The target is the transcriptional regulator WhiB from Bifidobacterium.

Target sequence: MSSAFDWRAKAACRDKDPELFFPVGNTGAAYQQIEEAKSVCRTCKVIDACLKCALDTNQDYGVWGGLSEDERRALKRRAMRARRSASMQLG

Starting minibinder sequence: PSLIERLRIIAENSDDIALLARGIKTGIIYVRENPYEQMRLADRVAAGDPEAEREFDYHDREKRATMHILKAINRRIEERKAELAAAAQ

Computed backbone of the complex, before any changes:
């Protein structure tokens, strides 16, 4: 019962070039590309669902849910620290 | 040959910017679409199914390898563009 409300169908990036969201350069052009991709994400009605998907599926590359890959890595590291602390308390 | 092997061959053997750019596009489409394969594994991974966990991790490794090759292809495109610009001066 998820396809009729599939957040992917409502994503603002849906009709954009997928290369915009996956920088492969290592220069200031990559920074500008990341910021352009984020500007598309900021108009997205399903930005939170997109980010959750990226975090749940370990998307270590590209701009998802308005965050760069580095920003998502930081979020995952924060979540892993919290999970390890809870596990150690239980056992 | 696997997608990664085909991309590596292109990266190592081509000076054709159009072919290199098609390689990047193909690889990015793979990396963008791969999470939907991982989403199909999500319930089994949450349940601790070790085969699902291995397959989920395999997809992570494949995406990492693919992205490393795409960055190499991009470097070759930039090198080739610089060579052509220098020759035009």
């Amino acid at each position: 019962m998820s396809s009729a409300f599939d957040w992917r169908a409502k994503a603002a990036c849906r009709d954009k070039d997928p290369e915009l969201f996956f920088p492969v350069g290592n220069t200031g052009a990559a920074y500008q590309q990341i910021e352009e991709a984020k500007s598309v994400c900021r108009t997205c009605k399903v930005i939170d669902a997109c980010l959750k998907c990226a975090l749940d599926t370990n998307q270590d590359y590209g701009v998802w849910g308005g965050l760069s890959e580095d920003e998502r890595r930081a979020l995952k590291r924060r979540a892993m620290r919290a999970r390890r602390s809870a596990s150690m308390q239980l056992g | 040959p696997s997608l990664i092997e085909r991309l590596r061959i292109i990266a190592e053997n081509s000076d054709d910017i159009a072919l290199l750019a098609r390689g990047i596009k193909t690889g990015i489409i793979y990396v963008r679409e791969n999470p939907y394969e991982q989403m199909r594994l999500a319930d089994r991974v949450a349940a601790g199914d070790p085969e699902a966990e291995r397959e989920f991790d395999y997809h992570d490794r494949e995406k990492r390898a693919t992205m490393h090759i795409l960055k190499a292809i991009n470097r070759r495109i930039e090198e080739r563009k610089a060579e052509l610009a220098a020759a035009a001066q």

Every structure and every effect on binding described here comes from computational prediction, and none has been measured.

## Candidate 1: D57E

With D57E, predicted binding is about level with the starting design. Binder position 57, on helix 3, makes no steady target contact as either Asp or Glu, and the charge is conserved. The starting design remains the parent sequence.

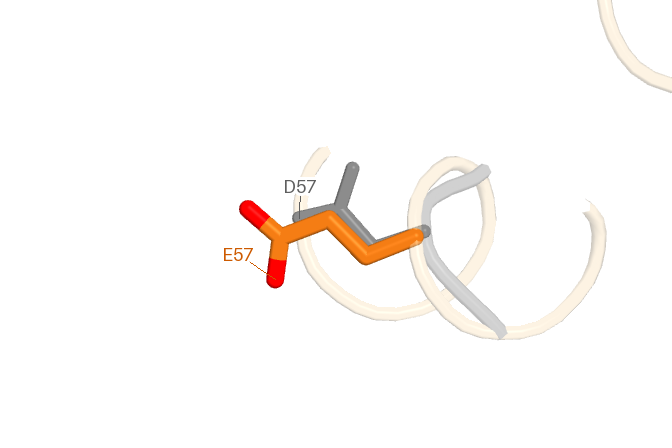
D57E, with the old side chain gray and the new one orange; target residues, blue in other close-ups, are too distant to be drawn. Here and below, any dashes link polar atoms that lie close in one sampled model; the discussion ignores those that don't recur across predictions.

## Candidate 2: L70E

The binder is changed by L70E, and predicted binding is severely impaired. Its Leu70, on helix 3, only grazes target Val24, yet the Glu variant cannot be placed on the target with confidence. A charge beside that nonpolar side chain may be costly, or the binder may need Leu for its own packing.

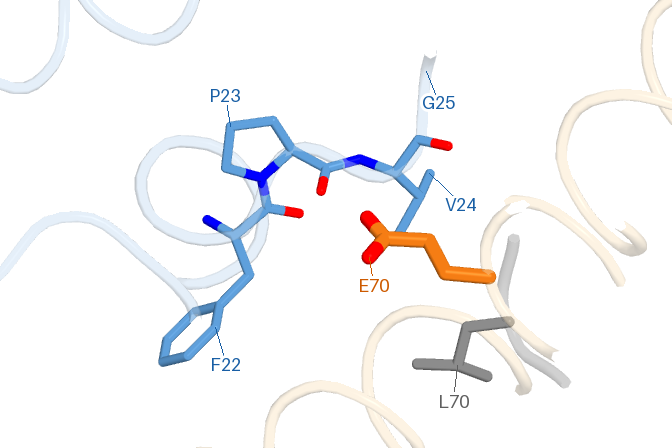
L70E laid onto the parent's pose, near target Phe22, Pro23, Val24 and Gly25.

## Candidate 3: P35Q and M67S

P35Q with M67S is expected to leave binding about as it is. On binder helix 2, Pro35 rests against target Thr57, Gln59 and Trp64. In a shifted pose, Gln35 trades Thr57 for target Phe22 and hydrogen-bonds to Gln59 and the backbone of target Tyr61. On helix 3, Ser67 gives up most of methionine's contact with Tyr61. Gains and losses may cancel, and neither mutation is kept.

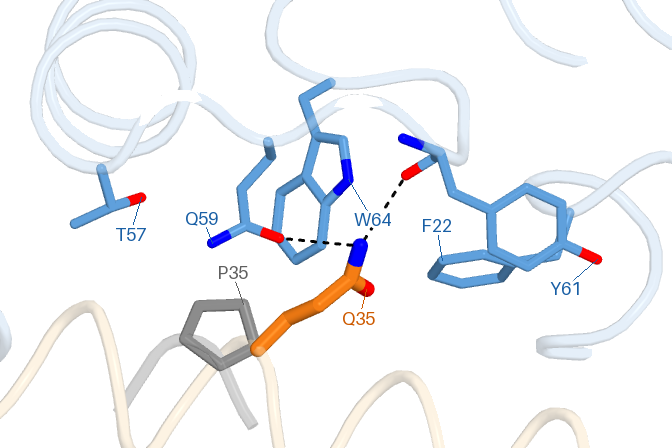
P35Q among target Phe22, Thr57, Gln59, Tyr61 and Trp64.

## Candidate 4: Y36E and Q38H

Y36E with Q38H weakens predicted binding. Both helix 2 positions keep their target partners: Glu36 lies against Arg8, while His38 touches Thr57 and hydrogen-bonds to Gln59. Glu forms no salt bridge with Arg8, so it may sacrifice an aromatic surface for little return, but either mutation could be responsible.

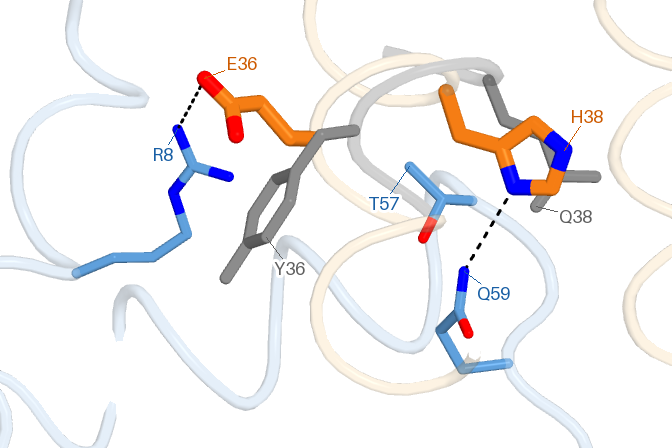
Y36E and Q38H with target Arg8, Thr57 and Gln59.

## Candidate 5: I28D and L70Y

Per the model, I28D with L70Y probably lowers affinity sharply. No reliable binding arrangement emerges. Binder Ile28, on helix 2, normally covers target Pro18, Glu19 and Phe22, so Asp would remove hydrophobic contact and put a negative charge next to Glu19. The bulkier Tyr at binder position 70 may also contribute.

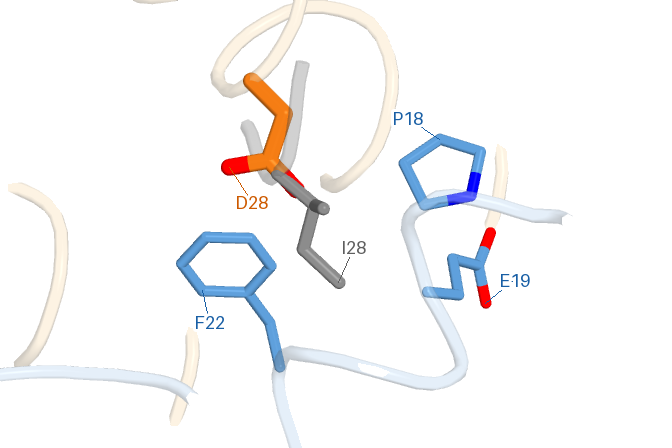
I28D laid onto the parent's pose, facing target Pro18, Glu19 and Phe22.

## Candidate 6: K25N and M67D

K25N with M67D is a large predicted regression from the parent sequence. The model finds no convincing way to dock this variant. Binder Lys25, on helix 2, forms salt bridges with target Asp17 and Glu19 that neutral Asn cannot reproduce, and Asp67 replaces a nonpolar partner of target Tyr61 with a charge. Either loss could matter.

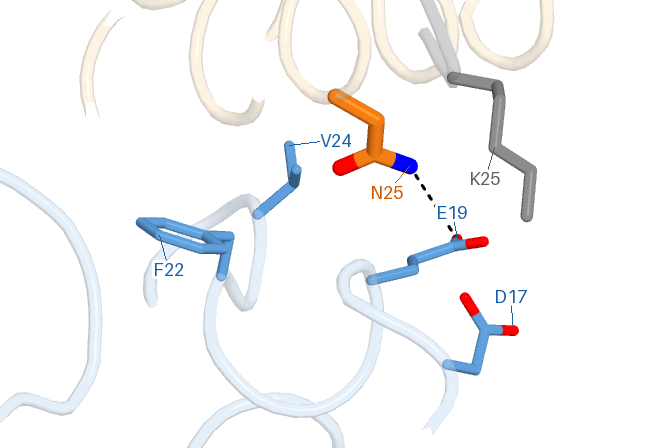
K25N with target Asp17, Glu19, Phe22 and Val24.

## Candidate 7: K71L

The binder receives K71L, and modelled binding suffers. Lys and Leu at this helix 3 position both lean on target Val24, so the contacts do not explain the decline. A more hydrophobic residue is not automatically a better neighbour for valine.

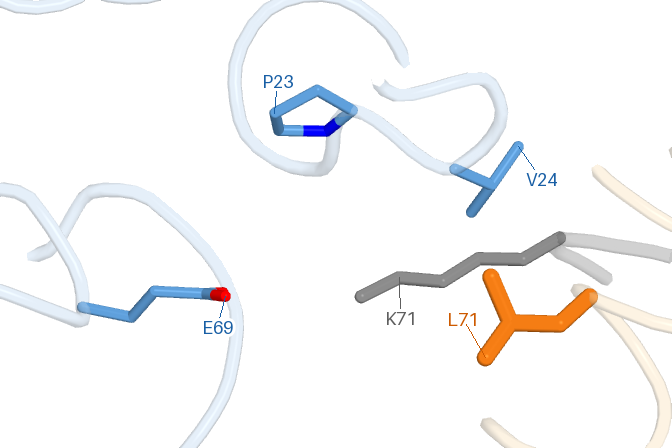
K71L near target Pro23, Val24 and Glu69.

## Candidate 8: L70F

L70F is expected to weaken binding greatly. Binder Phe70 makes fuller contact with target Val24 than Leu does, but binder Lys71 loses its own contact with that valine. The ring may crowd this end of the interface. Given the Glu result too, position 70 seems sensitive to both shape and polarity.

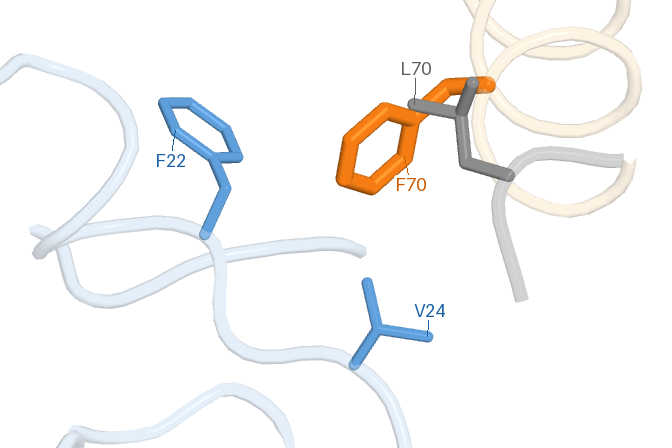
L70F beside target Phe22 and Val24.

## Candidate 9: K63Q

K63Q improves predicted binding and enters the parent sequence. Like Lys, Gln63 on binder helix 3 touches and hydrogen-bonds to target Gln59. The additions are elsewhere: binder Arg32 reaches target Pro18, and binder Lys71 reaches target Tyr61. Perhaps the shorter, neutral side chain lets the helices settle better while preserving the hydrogen bond.

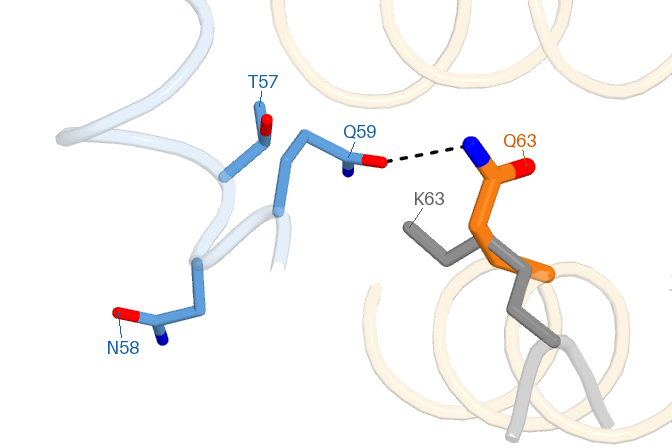
K63Q with target Thr57, Asn58 and Gln59.

## Candidate 10: R64M and K71M

According to the model, R64M with K71M probably costs a great deal of affinity. The binder's placement becomes uncertain. In the parent sequence, Arg64 on helix 3 forms a salt bridge with target Asp60, and Lys71 lies against target Val24 and Tyr61. Methionine cannot make that salt bridge, a plausible cause, though the two mutations are not separated.

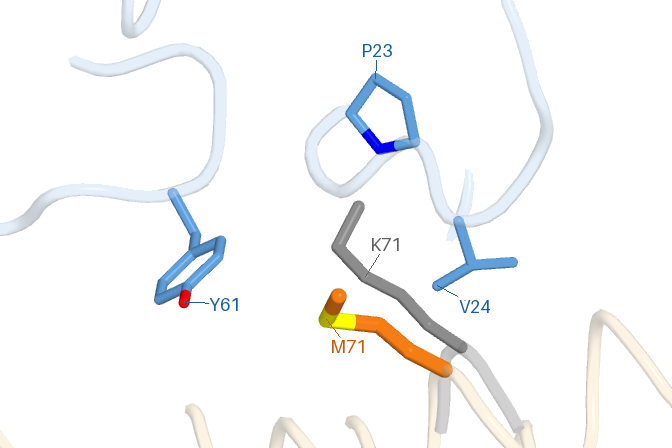
K71M laid onto the parent's pose, near target Pro23, Val24 and Tyr61.

## Candidate 11: M39F and A65E

M39F with A65E is a predicted improvement on the parent sequence, and both are carried forward. On binder helix 2, Met39 touches target Cys53 and Thr57. Phe39 keeps these and adds target Trp7, Ala54, Gln59 and Trp64. Binder Tyr36 also gains Trp64 and binder Arg64 gains target Tyr61, while binder Gln63 lets go of Gln59 and binder Lys71 of Tyr61.

An aromatic ring filling a largely nonpolar pocket is an attractive explanation, since Glu65 on helix 3 has no steady target contact. Neither mutation is tested alone, however, so the gain belongs to the pair.

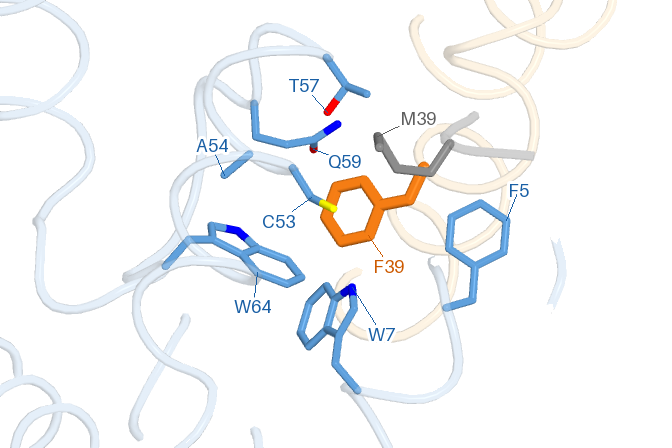
M39F among target Phe5, Trp7, Cys53, Ala54, Thr57, Gln59 and Trp64.

## Candidate 12: D57E

D57E is now applied to the updated parent sequence, and a severe drop in predicted binding follows. Binder position 57 still has no steady target partner. Despite some gains elsewhere, binder Phe39 loses target Trp7 and Ala54, and binder Tyr36 loses target Trp64. How the effect travels is unclear, but a mutation that is neutral in one background can be costly in another.

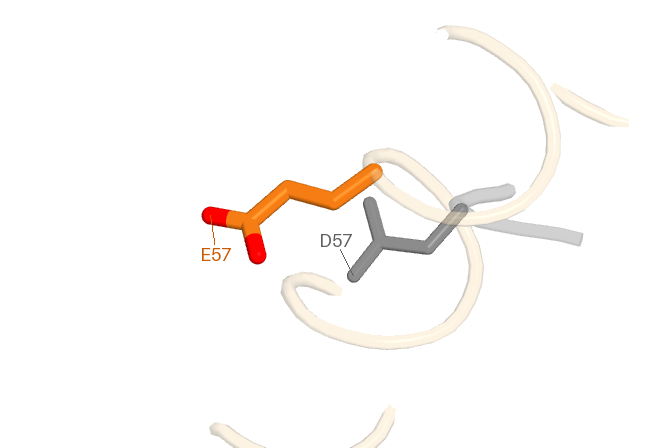
D57E, with no target residue close enough to be drawn.

## Candidate 13: R64H and N74H

R64H with N74H is expected to weaken binding. Binder His64 hydrogen-bonds to target Asp60 and Tyr61 but lacks arginine's salt bridge. Further along helix 3, His74 touches target Val24 just as Asn does. Binder Tyr36 and Phe39 also lose target Trp64 and Trp7, respectively, so part of the cost may lie away from the mutations.

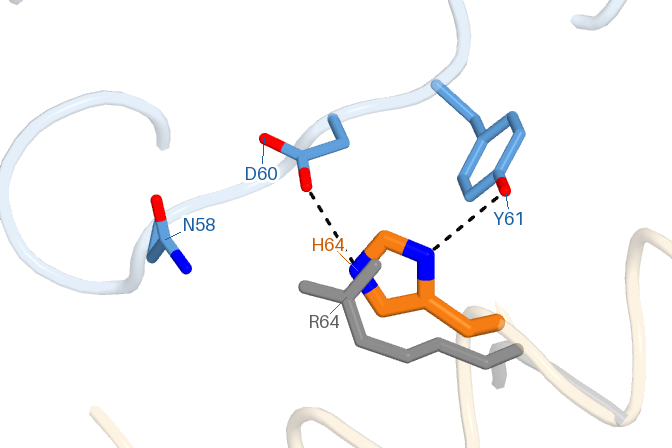
R64H with target Asn58, Asp60 and Tyr61.

## Candidate 14: I29E and V31L

I29E with V31L greatly weakens computed binding. Locally, helix 2 looks similar: position 29 still skims target Pro18, and position 31 still meets target Phe22. However, binder Arg32 comes off Phe22, and binder Tyr36 and Phe39 again lose target Trp64 and Trp7. The new charge or the extra bulk may unseat the helix.

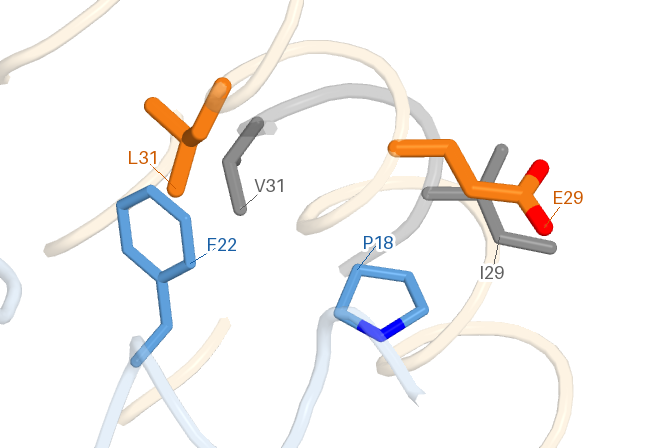
V31L and I29E beside target Pro18 and Phe22.

## Candidate 15: R64H

Per the model, R64H alone probably lowers affinity, so candidate 13's decline does not require N74H. Binder His64 touches target Asp60 and Tyr61, but a hydrogen bond replaces the salt bridge to Asp60. Binder Tyr36 and Phe39 shed tryptophan contacts once more. Arginine's reach and charge appear to help hold the pose.

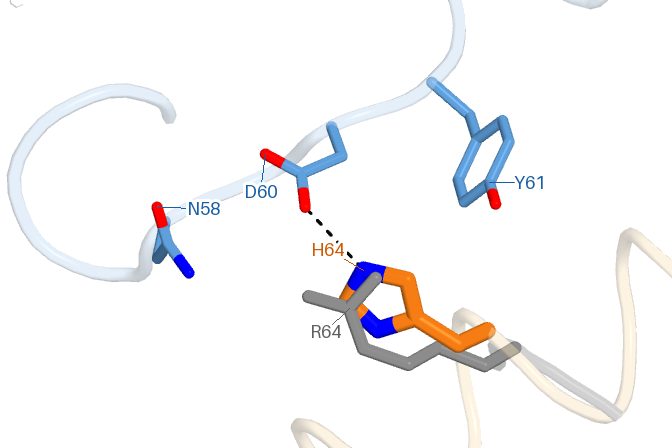
R64H near target Asn58, Asp60 and Tyr61.

## Candidate 16: R32W and Q38T

R32W with Q38T puts predicted binding far behind the parent sequence. On helix 2, Trp32 keeps target Pro18 and Phe22 and adds target Arg8, while binder Glu33 loses its salt bridge to that arginine. The shorter Thr38 retains target Thr57 but drops the hydrogen bond to target Gln59, and binder Tyr36 leaves target Trp7 and Trp64. New contacts, including a hydrogen bond from binder Asn34 to Gln59, apparently do not compensate.

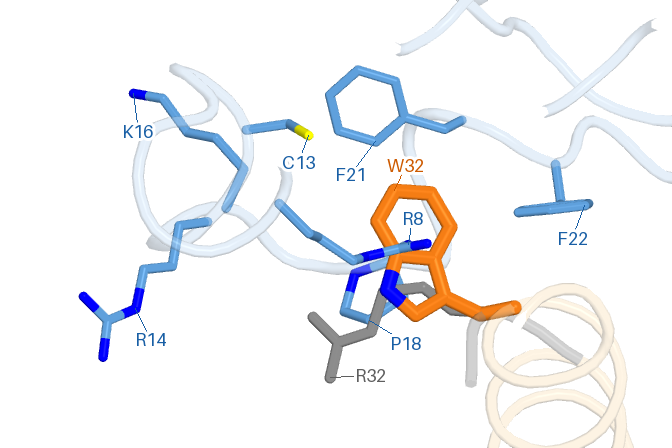
R32W with nearby target residues, including Arg8, Pro18, Phe21 and Phe22.

## Candidate 17: E53L

The binder is changed by E53L, and the predicted result is impaired binding. Neither side chain at this helix 3 position steadily contacts the target. Even so, binder Phe39 loses target Trp7 and Ala54, and binder Tyr36 loses target Trp64, while binder Gln63 and Lys71 regain earlier contacts. The effect seems indirect, and its origin is unclear.

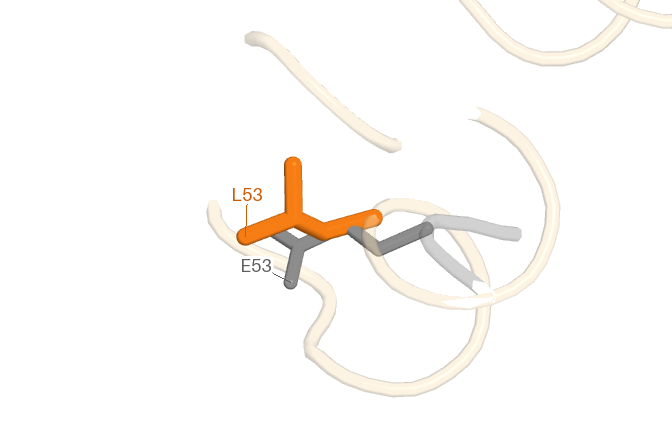
E53L, with no target residue near enough to be drawn.

## Candidate 18: P35A

P35A is expected to improve binding and joins the parent sequence. Binder Pro35 touches target Gln59 and Trp64, whereas Ala35 keeps only Trp64. Binder Arg64 gains a hydrogen bond to target Tyr61, though several other contacts disappear, including the salt bridge from binder Glu33 to target Arg8. Alanine restores a backbone NH within helix 2, so the benefit may come from a more regular helix.

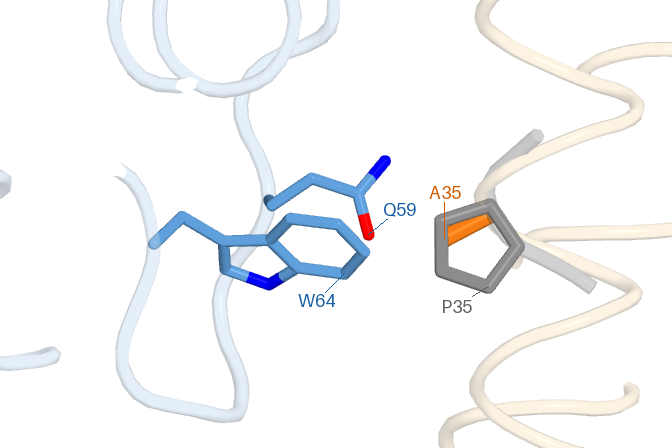
P35A beside target Gln59 and Trp64.

## Candidate 19: F39Y

F39Y weakens predicted binding, so Phe stays. Binder Tyr39 keeps target Cys53 and Thr57 but exchanges the target's Trp7, Ala54, Gln59 and Trp64 for its Ala4 and Phe5. The hydroxyl probably fits poorly in the largely nonpolar pocket and redirects the ring.

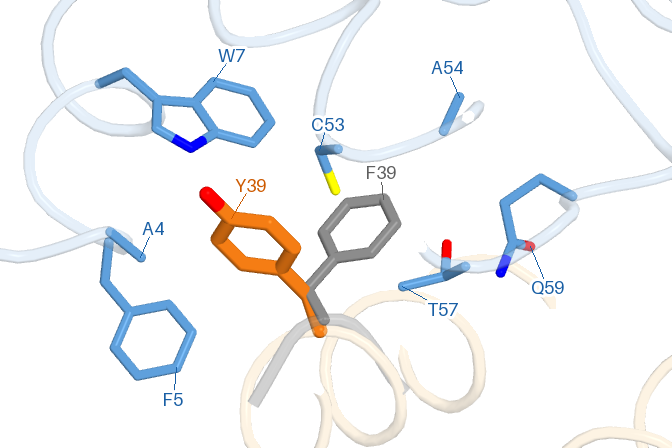
F39Y among target Ala4, Phe5, Trp7, Cys53, Ala54, Thr57 and Gln59.

## The resulting design

The best design is candidate 18, which carries P35A, M39F, K63Q and A65E and is predicted to bind far better than the start, with a confidently modelled interface.

Final sequence: PSLIERLRIIAENSDDIALLARGIKTGIIYVRENAYEQFRLADRVAAGDPEAEREFDYHDREQRETMHILKAINRRIEERKAELAAAAQ

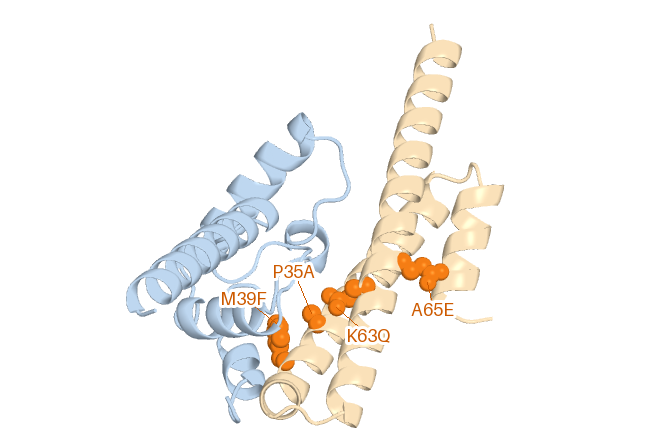
The final complex, with the target pale blue, the binder pale orange and the side chains that differ from the start as orange spheres.

The predictions favor a binder whose helix 2 covers two largely nonpolar target patches. At one, binder Phe39 sits among target Trp7, Cys53, Ala54, Thr57 and Trp64, supported by a small Ala35, an aromatic Tyr36 and a Gln38 that hydrogen-bonds to target Gln59. At the other, the binder's aliphatic Ile28, Ile29 and Val31, along with Arg32, cover target Pro18 and Phe22.

They also favor positive charges opposite the target's acidic loop residues: binder Lys25 at Asp17, and binder Arg64 at Asp60. Elsewhere on helix 3, they prefer neutral Gln63, nonpolar Met67 against target Tyr61, and Leu70, Lys71 and Asn74 near target Val24. Several of these preferences rest on paired mutations and are correspondingly less certain.

The changes the predictions most clearly disfavor are Tyr at binder position 39, His at 64, Glu or Phe at 70, and Leu at 71. Even binder positions 53 and 57, away from the interface, need caution. A recurring warning sign is binder Tyr36 and Phe39 losing contact with target Trp64 and Trp7.